# A helical minibinder against an Ltp-like domain

The site on this target, a putative host cell surface-exposed lipoprotein with an Ltp-like helix-turn-helix domain from Pseudomonadota, posed a problem of mixed chemistry. Methionines and aromatic rings lay among glutamines, glycines and acidic side chains, so a binder had to cover greasy surface without stranding polar groups away from water.

Target sequence: MKILKLVMMITLFAATPTWAESLTGPQNNAVRSANLYLSMQGFSRSGLIQQLSSDFGDGYEVADATVAVDSLDIDWNKQAAKSAQQYLNMMGFSCQGLIEQLSSSAGDWYTESQATYGARQAGAC

Starting 90-residue binder: GLNKKDVRELFKNIKKTLRERKETLEEVKRTRKGKDKKEAEELIEKVDEILELVKKAEDNDGASDLVPKVLRDFIIFELNYTAFIEKVNA

In silico complex, binder last:
């Protein structure tokens, strides 16, 4: 019984690190780059993948950037709220105008649901 | 929608900031070599691209489909510019 508890602890520890870190080298690098960008700006999922894979950015393969971004437990609604607040610090937006800015594929590329959440949280709606 | 007066004022500020950034980047381009010079050139090209987008958006009375792209491209440019300047001044 006491030995089994110790073995369970060791087994749980060994299993967790190995399979939880099943990303490739480039994907792990992309995760580090993604966390850096998220510390500086709000990003949508599509916008973050685009930032990681652009030639001016880090130049990761789109597939690697996608796996890296999807491996993170990112609250995209919270990201949209961060982006919404940044726009309101720059100028006035109507509720609909801010939702359009946040959800446009030419803009921030949030889903409409995330953009609506962000605009409401920031107080434009 | 967007308030047209506020958009025009924001575009004026964006243009001013981009011109100031371009002046700094031209100095980096002139004084640096290799990768730093190349990155400064790429950022200068981005400035010119955004200024062109602003001009196109202004020609459509600030209500054009280009406004979201202008604002997002400017924010991303500022992020990349800041990271670059911090790197070259380190």
């Amino acid at each position: 019984m006491k030995i089994l508890k110790l073995v369970m602890m060791i087994t749980l520890f060994a299993a967790t690190p190995t399979w939880a870190e099943s990303l490739t080298g480039p994907q792990n690098n992309a995760v580090r780059s993604a966390n850096l960008y998220l510390s500086m700006q709000g990003f949508s999922r599509s916008g973050l993948i685009q930032q990681l894979s652009s030639d001016f950015g880090d130049g990761y393969e789109v597939a690697d950037a996608t796996v890296a971004v999807d491996s993170l437990d990112i609250d995209w609604n919270k990201q949209a709220a961060k982006s919404a607040q940044q726009y309101l610090n720059m100028m006035g937006f109507s509720c609909q105008g801010l939702i359009e800015q946040l959800s446009s594929s030419a803009g921030d590329w949030y889903t409409e649901s995330q953009a609506t959440y962000g605009a409401r949280q920031a107080g434009a709606c | 929608g967007l308030n047209k007066k506020d958009v025009r004022e924001l575009f004026k500020n964006i243009k001013k900031t981009l011109r100031e950034r371009k002046e700094t980047l031209e100095e980096v381009k002139r004084t640096r070599k290799g990768k730093d010079k190349k990155e400064a050139e790429e950022l200068i090209e981005k400035v010119d691209e955004i200024l062109e987008l602003v001009k196109k958006a202004e020609d459509n009375d600030g209500a054009s489909d280009l406004v979201p792209k202008v604002l997002r491209d400017f924010i991303i440019f500022e992020l990349n510019y800041t990271a670059f300047i911090e790197k070259v001044n380190a």

All structures and outcomes here were computed rather than measured, and real binding may differ. Helix 3 of the binder made most of the starting interface, flanked by helices 1 and 2. Each design was made from, and compared with, the best so far, called the incumbent. Residues belong to the binder unless marked as the target's.

## The core of helix 3

Design 1 carried L71→D/I75→L. L71 had rested against target Y87 and Q101, and I75 against target Y87 and M90. With both mutations made, predicted recognition deteriorated sharply. The binder could not be placed reliably, leaving no contacts to read, but burying a carboxylate beside an aromatic ring was a plausible cost.

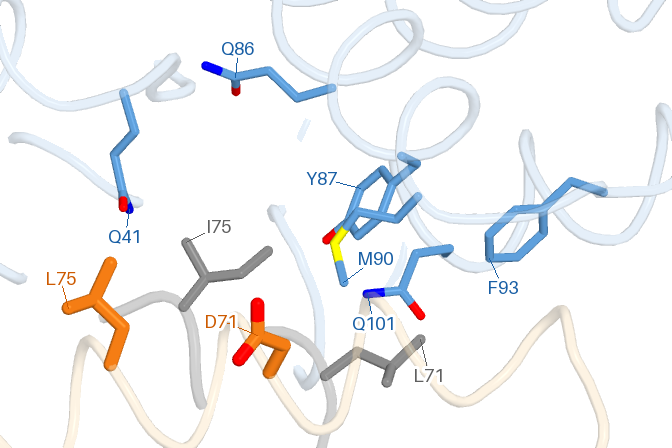
L71→D/I75→L near target Y87, M90 and Q101, with old side chains gray, new ones orange and target residues blue. These views use one predicted model apiece and draw its polar contacts as dashes; the text counts only contacts that most of the models share.

Design 2 introduced K69→W/R72→Q. K69 had grazed target A106, while R72 had lain across target G107 and formed a salt bridge with target D108. The consequence was weaker predicted binding. Both new residues contacted target A106, and Q72 hydrogen-bonded to target Y87 and the G107 backbone, apparently too little to replace the ion pair.

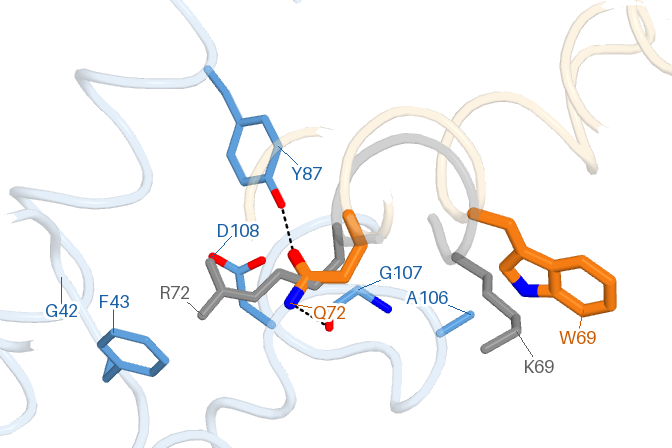
K69→W/R72→Q near target Y87, A106, G107 and D108.

Design 3 combined E39→R/P68→F. E39, on helix 2, had brushed target F56; P68 had touched target Q101 and S104, with a backbone hydrogen bond to the glutamine. Predicted affinity increased, and this became the incumbent. F68 kept that bond and spread onto target E100 and A106, while R39 hydrogen-bonded to the backbone of target F56. Either could have supplied the gain.

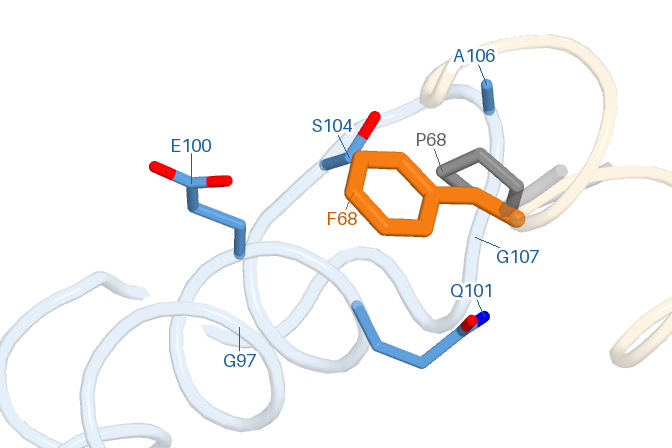
P68→F near target E100, Q101, S104 and A106.

Design 4 made D6→L/L71→I. D6, on helix 1, had skimmed target M91 and G92, and L71 still met target Y87 and Q101. Recognition was expected to deteriorate should these mutations be made. L6 found no lasting partner and I71 kept leucine's, but I75 lost a contact with target Q86. The β-branched isoleucine may have disturbed local packing, although its effect was not isolated.

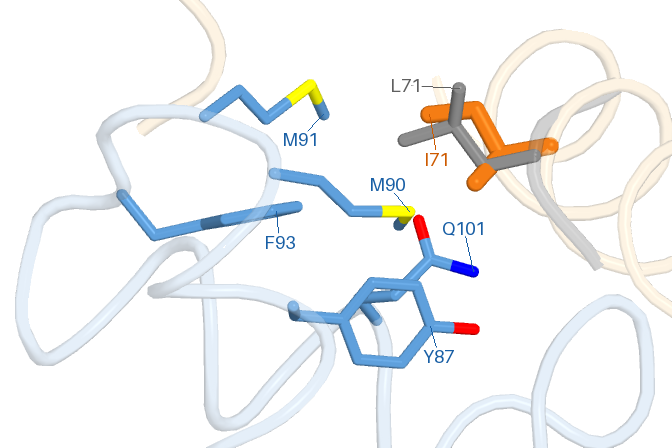
L71→I near target Y87, M90 and Q101.

## The N-terminus and the flanks of helix 3

In design 5, L2→S replaced a loop leucine that had leaned on target F93. Here modelled binding held. Serine made no stable contact, which suggested that this peripheral packing was worth little.

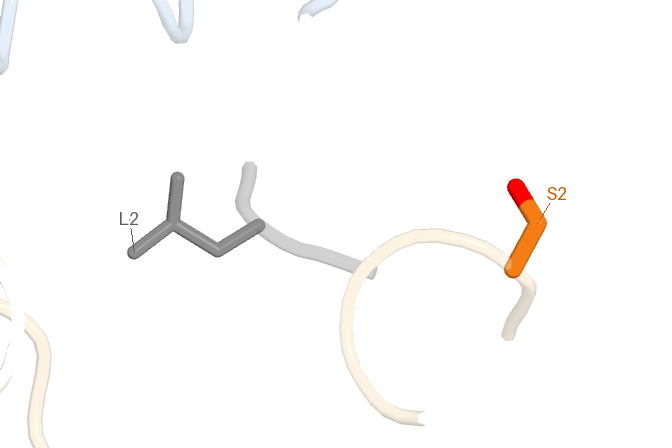
L2→S, with the old binder laid onto the new pose.

Design 6 carried V67→H/N80→V. V67 had just reached target Q101, and N80 had hydrogen-bonded to target Q51 and touched target F56. Predicted affinity was maintained. H67 stayed marginal, and V80 kept the ring contact without the hydrogen bond, which therefore seemed dispensable.

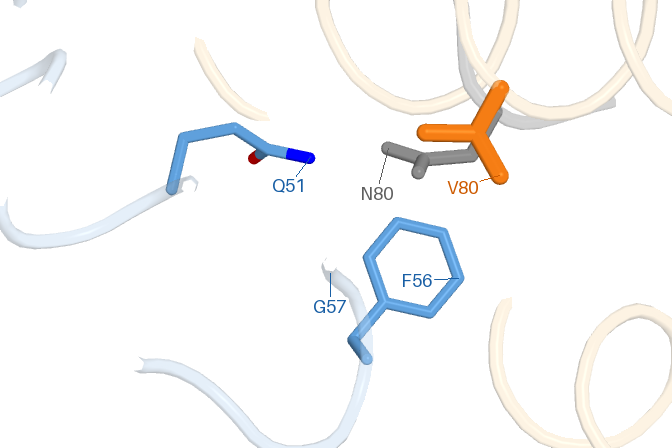
N80→V near target Q51, F56 and G57.

Design 7 paired K46→Y/R72→M. K46, on helix 2, had lain against target F56, and R72 against target G107 and D108. Once both were replaced, computed recognition deteriorated greatly. The new side chains kept those neighbours, but methionine could not form a salt bridge, and L43 and N80 came away from target F56. Lost charge pairing and looser packing may both have contributed.

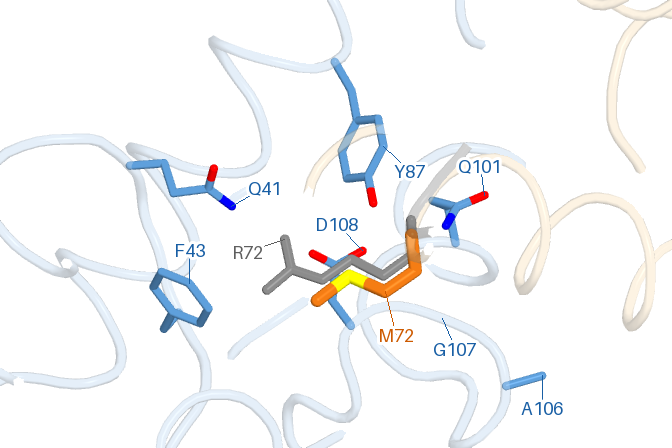
R72→M near target Y87, G107 and D108.

Design 8 used K69→A to shorten the lysine that had grazed target A106. This left predicted binding about where it was. A69 and target A106 shared a hydrogen bond between their backbones, an interaction that needs no long side chain.

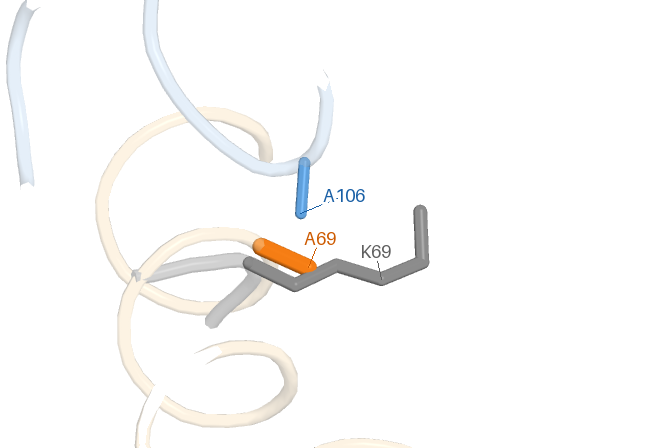
K69→A beside target A106.

Design 9 introduced F68→Q/L71→N. F68 had covered target E100, Q101, S104 and A106, and L71 had met target Y87 and Q101. Relative to the incumbent, expected affinity was maintained. Q68 kept the backbone bond and added a hydrogen bond to target S104; N71 kept leucine's neighbours and hydrogen-bonded to target Q101. Neutral amides with polar partners could apparently compensate for lost hydrophobic surface.

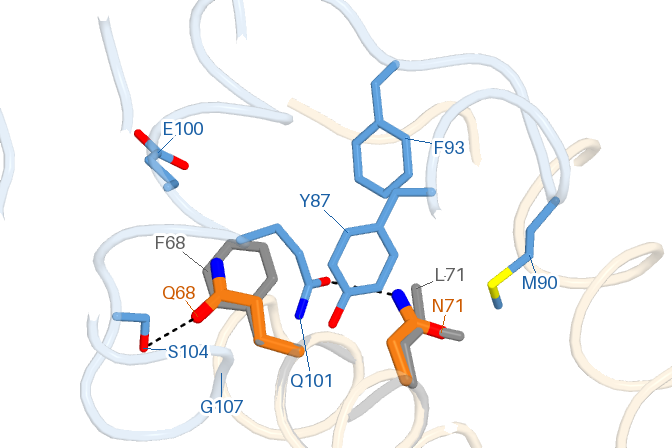
F68→Q/L71→N near target Y87, Q101 and S104.

In design 10, L2→F enlarged the residue beside target F93. With the ring in place, predicted recognition continued essentially unaltered. F2 reached target M91 as well, but extra contact from a probably mobile terminus seemed to count for little.

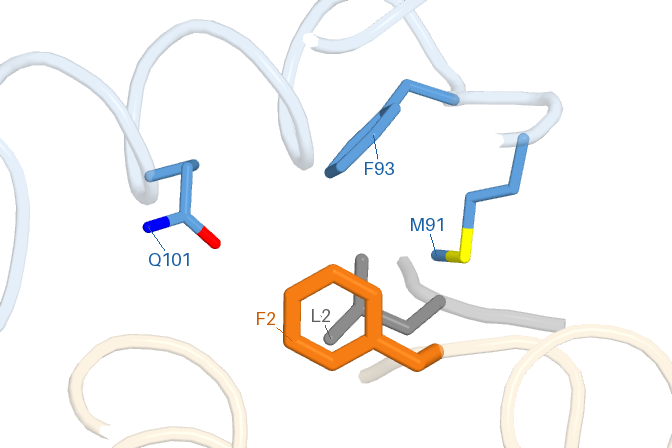
L2→F near target M91, F93 and Q101.

Design 11 made D6→P/K69→E, at positions that had only skimmed the target, the first at M91 and G92 and the second at A106. Binding held in the prediction. P6 scarcely reached target M91, and E69 made the same backbone bond as alanine had, consistent with both side chains lying at the rim.

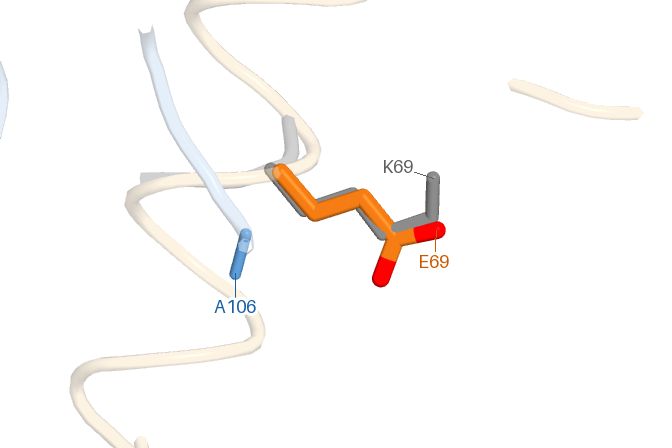
K69→E beside target A106.

## Around target Y87, M90 and D108

Design 12 carried I75→L alone, where isoleucine had contacted target Q86, Y87 and M90. Predicted affinity increased, making this the incumbent. L75 retained target Y87 and M90 and gained a backbone hydrogen bond to target Q41, while T82 reached target M40. Leucine branches farther from the backbone and favors helices, so it may have seated helix 3 better. This also pointed to L71→D as the trouble in design 1.

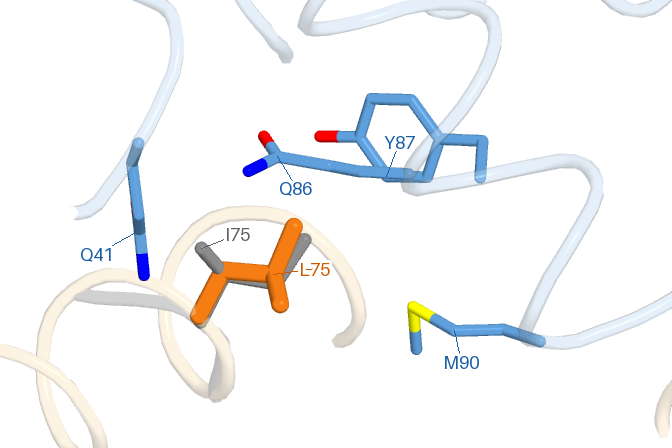
I75→L near target Q41, Q86, Y87 and M90.

Design 13 combined K69→E/L75→A, changing the lysine near target A106 and the leucine against target Q41, Y87 and M90. With these made, modelled recognition deteriorated. E69 settled against target A106, but A75 only brushed target Q41, and R72 lost its salt bridge. Since E69 had been tolerated before, the space left by leucine was the likelier cause.

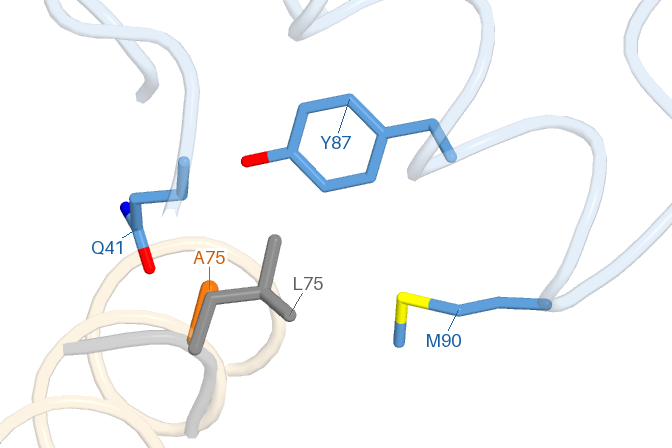
L75→A near target Q41, Y87 and M90.

Design 14 introduced V67→M/R72→E. V67 had sat at the edge of target Q101, and R72 had paired with target D108. The consequence was far worse predicted binding. M67 remained peripheral, E72 lay against target G107 and D108, and L75 lost its hydrogen bond. Setting one carboxylate against another probably turned attraction into repulsion.

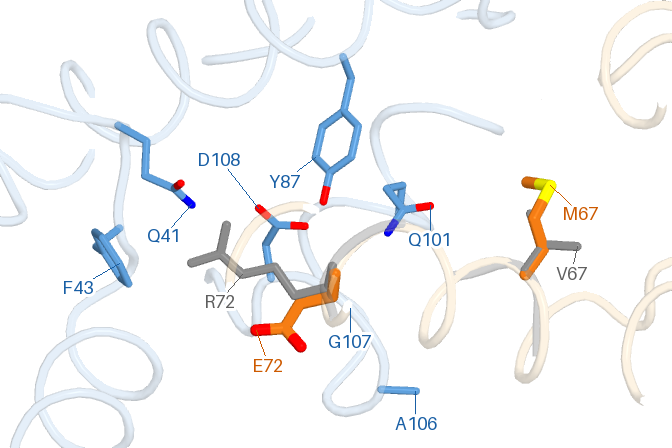
V67→M/R72→E near target Q101, G107 and D108.

Design 15 made L10→A/S64→D. L10, on helix 1, had contacted target M90 and M91; S64, on helix 3, had no regular partner. Computed affinity increased, and both mutations passed into the incumbent. A10 kept only target M91, but I14 now reached target M90, and L71 met both methionines. D64 sat near the like charge of target E100, and G1 lost a backbone bond to target S94, neither of which explained a gain. The smaller alanine may have let its neighbours close in, though the mutations were not separated.

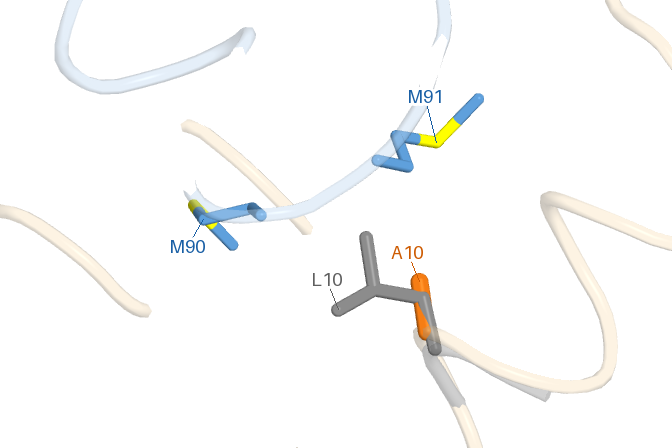
L10→A beside target M90 and M91.

## Along the length of helix 3

Design 16 tested K69→E by itself, at the slight contact with target A106. With the charge reversed, predicted recognition continued much as before. E69 made the backbone bond again and D65 reached the same target alanine, while R72 lost packing against target D108 but kept the salt bridge. Charge at position 69 appeared unimportant.

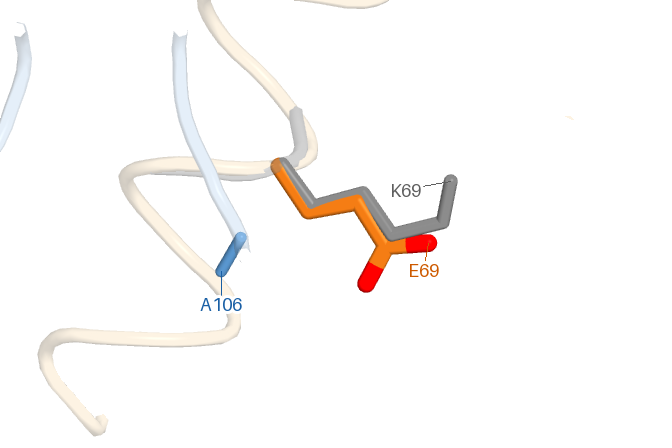
K69→E next to target A106.

In design 17, D64→N neutralized the aspartate near target E100. Modelled binding held. N64 made only glancing contact with that glutamate, suggesting that the acid had been neither a serious penalty nor a requirement.

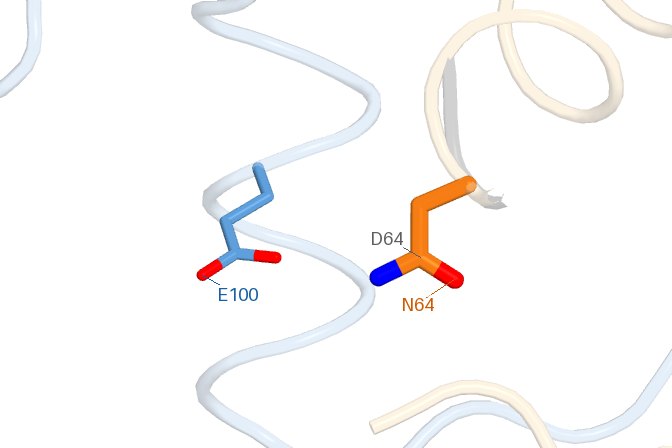
D64→N beside target E100.

Design 18 paired K69→V/L79→H. K69 had grazed target A106, whereas L79 had nestled among target Y37, M40, Q41, F43 and Q51. Predicted affinity decreased. V69 contacted target A106; H79 hydrogen-bonded to target Q41 but lost target Y37, F43 and Q51, and R39 lost its hydrogen bond. Given the tolerance of position 69, a polar ring in this largely hydrophobic pocket was the likelier cause.

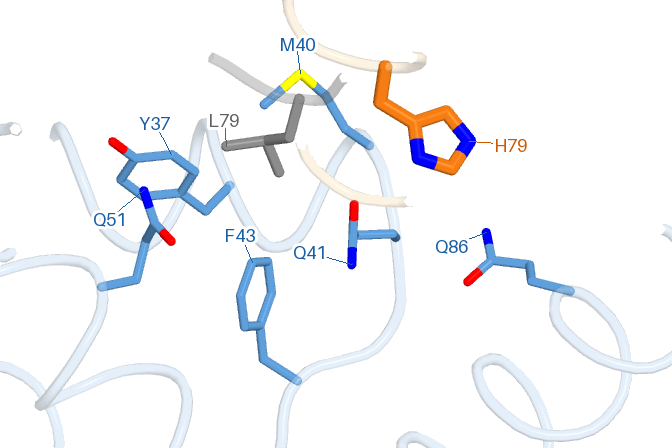
L79→H near target Y37, M40, Q41 and F43.

Design 19 carried F68→G/L71→F. F68 had covered target E100, Q101, S104 and A106, and L71 by now touched target Y87, M90, M91, F93 and Q101. With both replaced, recognition was predicted to deteriorate. G68 kept only its backbone bond, and F71 lost target Q101. Lost surface, glycine's flexibility within a helix and the bulk of the new ring could each have played a part.

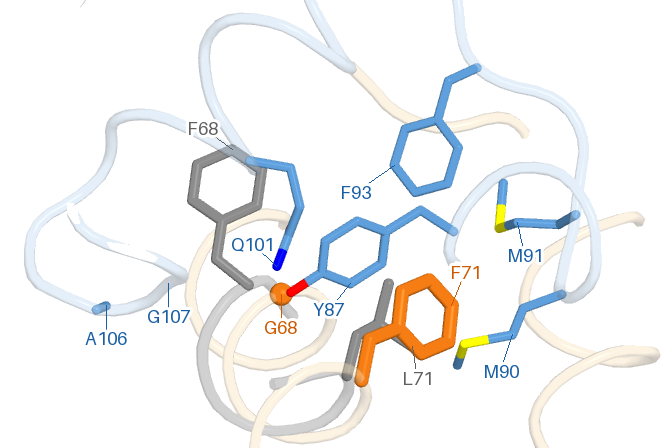
F68→G/L71→F near target Y87, M90, F93 and Q101.

## The whole interface

The best design overall was design 15, which carried L10→A/E39→R/S64→D/P68→F/I75→L and was predicted to bind far better than the start.

Its sequence: GLNKKDVREAFKNIKKTLRERKETLEEVKRTRKGKDKKRAEELIEKVDEILELVKKAEDNDGADDLVFKVLRDFLIFELNYTAFIEKVNA

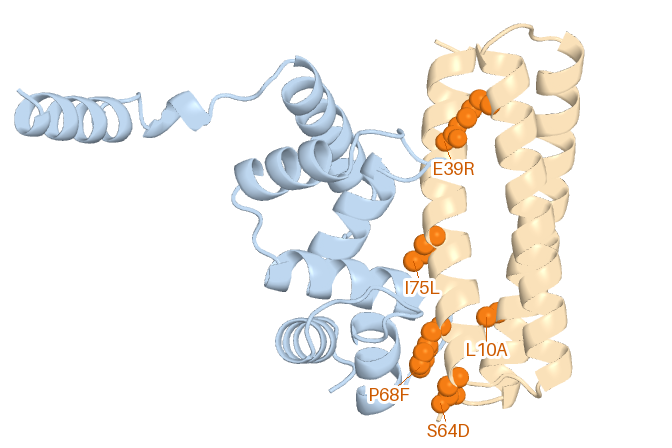
The final complex, with the target pale blue, the binder pale orange and side chains that differ from the start as orange spheres.

The predictions favored a binder whose helix 3 laid leucines at 71, 75 and 79 along the target's methionines and aromatic rings, with arginine at 72 to meet target D108. Every design that replaced that arginine fared worse, although each carried a second mutation. Shape mattered too: leucine outdid isoleucine at 75, the only gain traced to a single mutation. Phenylalanine suited position 68, though glutamine there together with asparagine at 71 did about as well.

On the flanks, the favored designs had R39 reaching the backbone of target F56 and a small residue at 10 beside target M91, each introduced with a partner mutation. Positions 2, 64 and 69 tolerated change, as did 67 and 80 when altered together. Mostly on the evidence of paired mutations, the predictions argued against aspartate, isoleucine or phenylalanine at 71, a neutral or acidic residue at 72, glycine at 68, alanine at 75 and histidine at 79.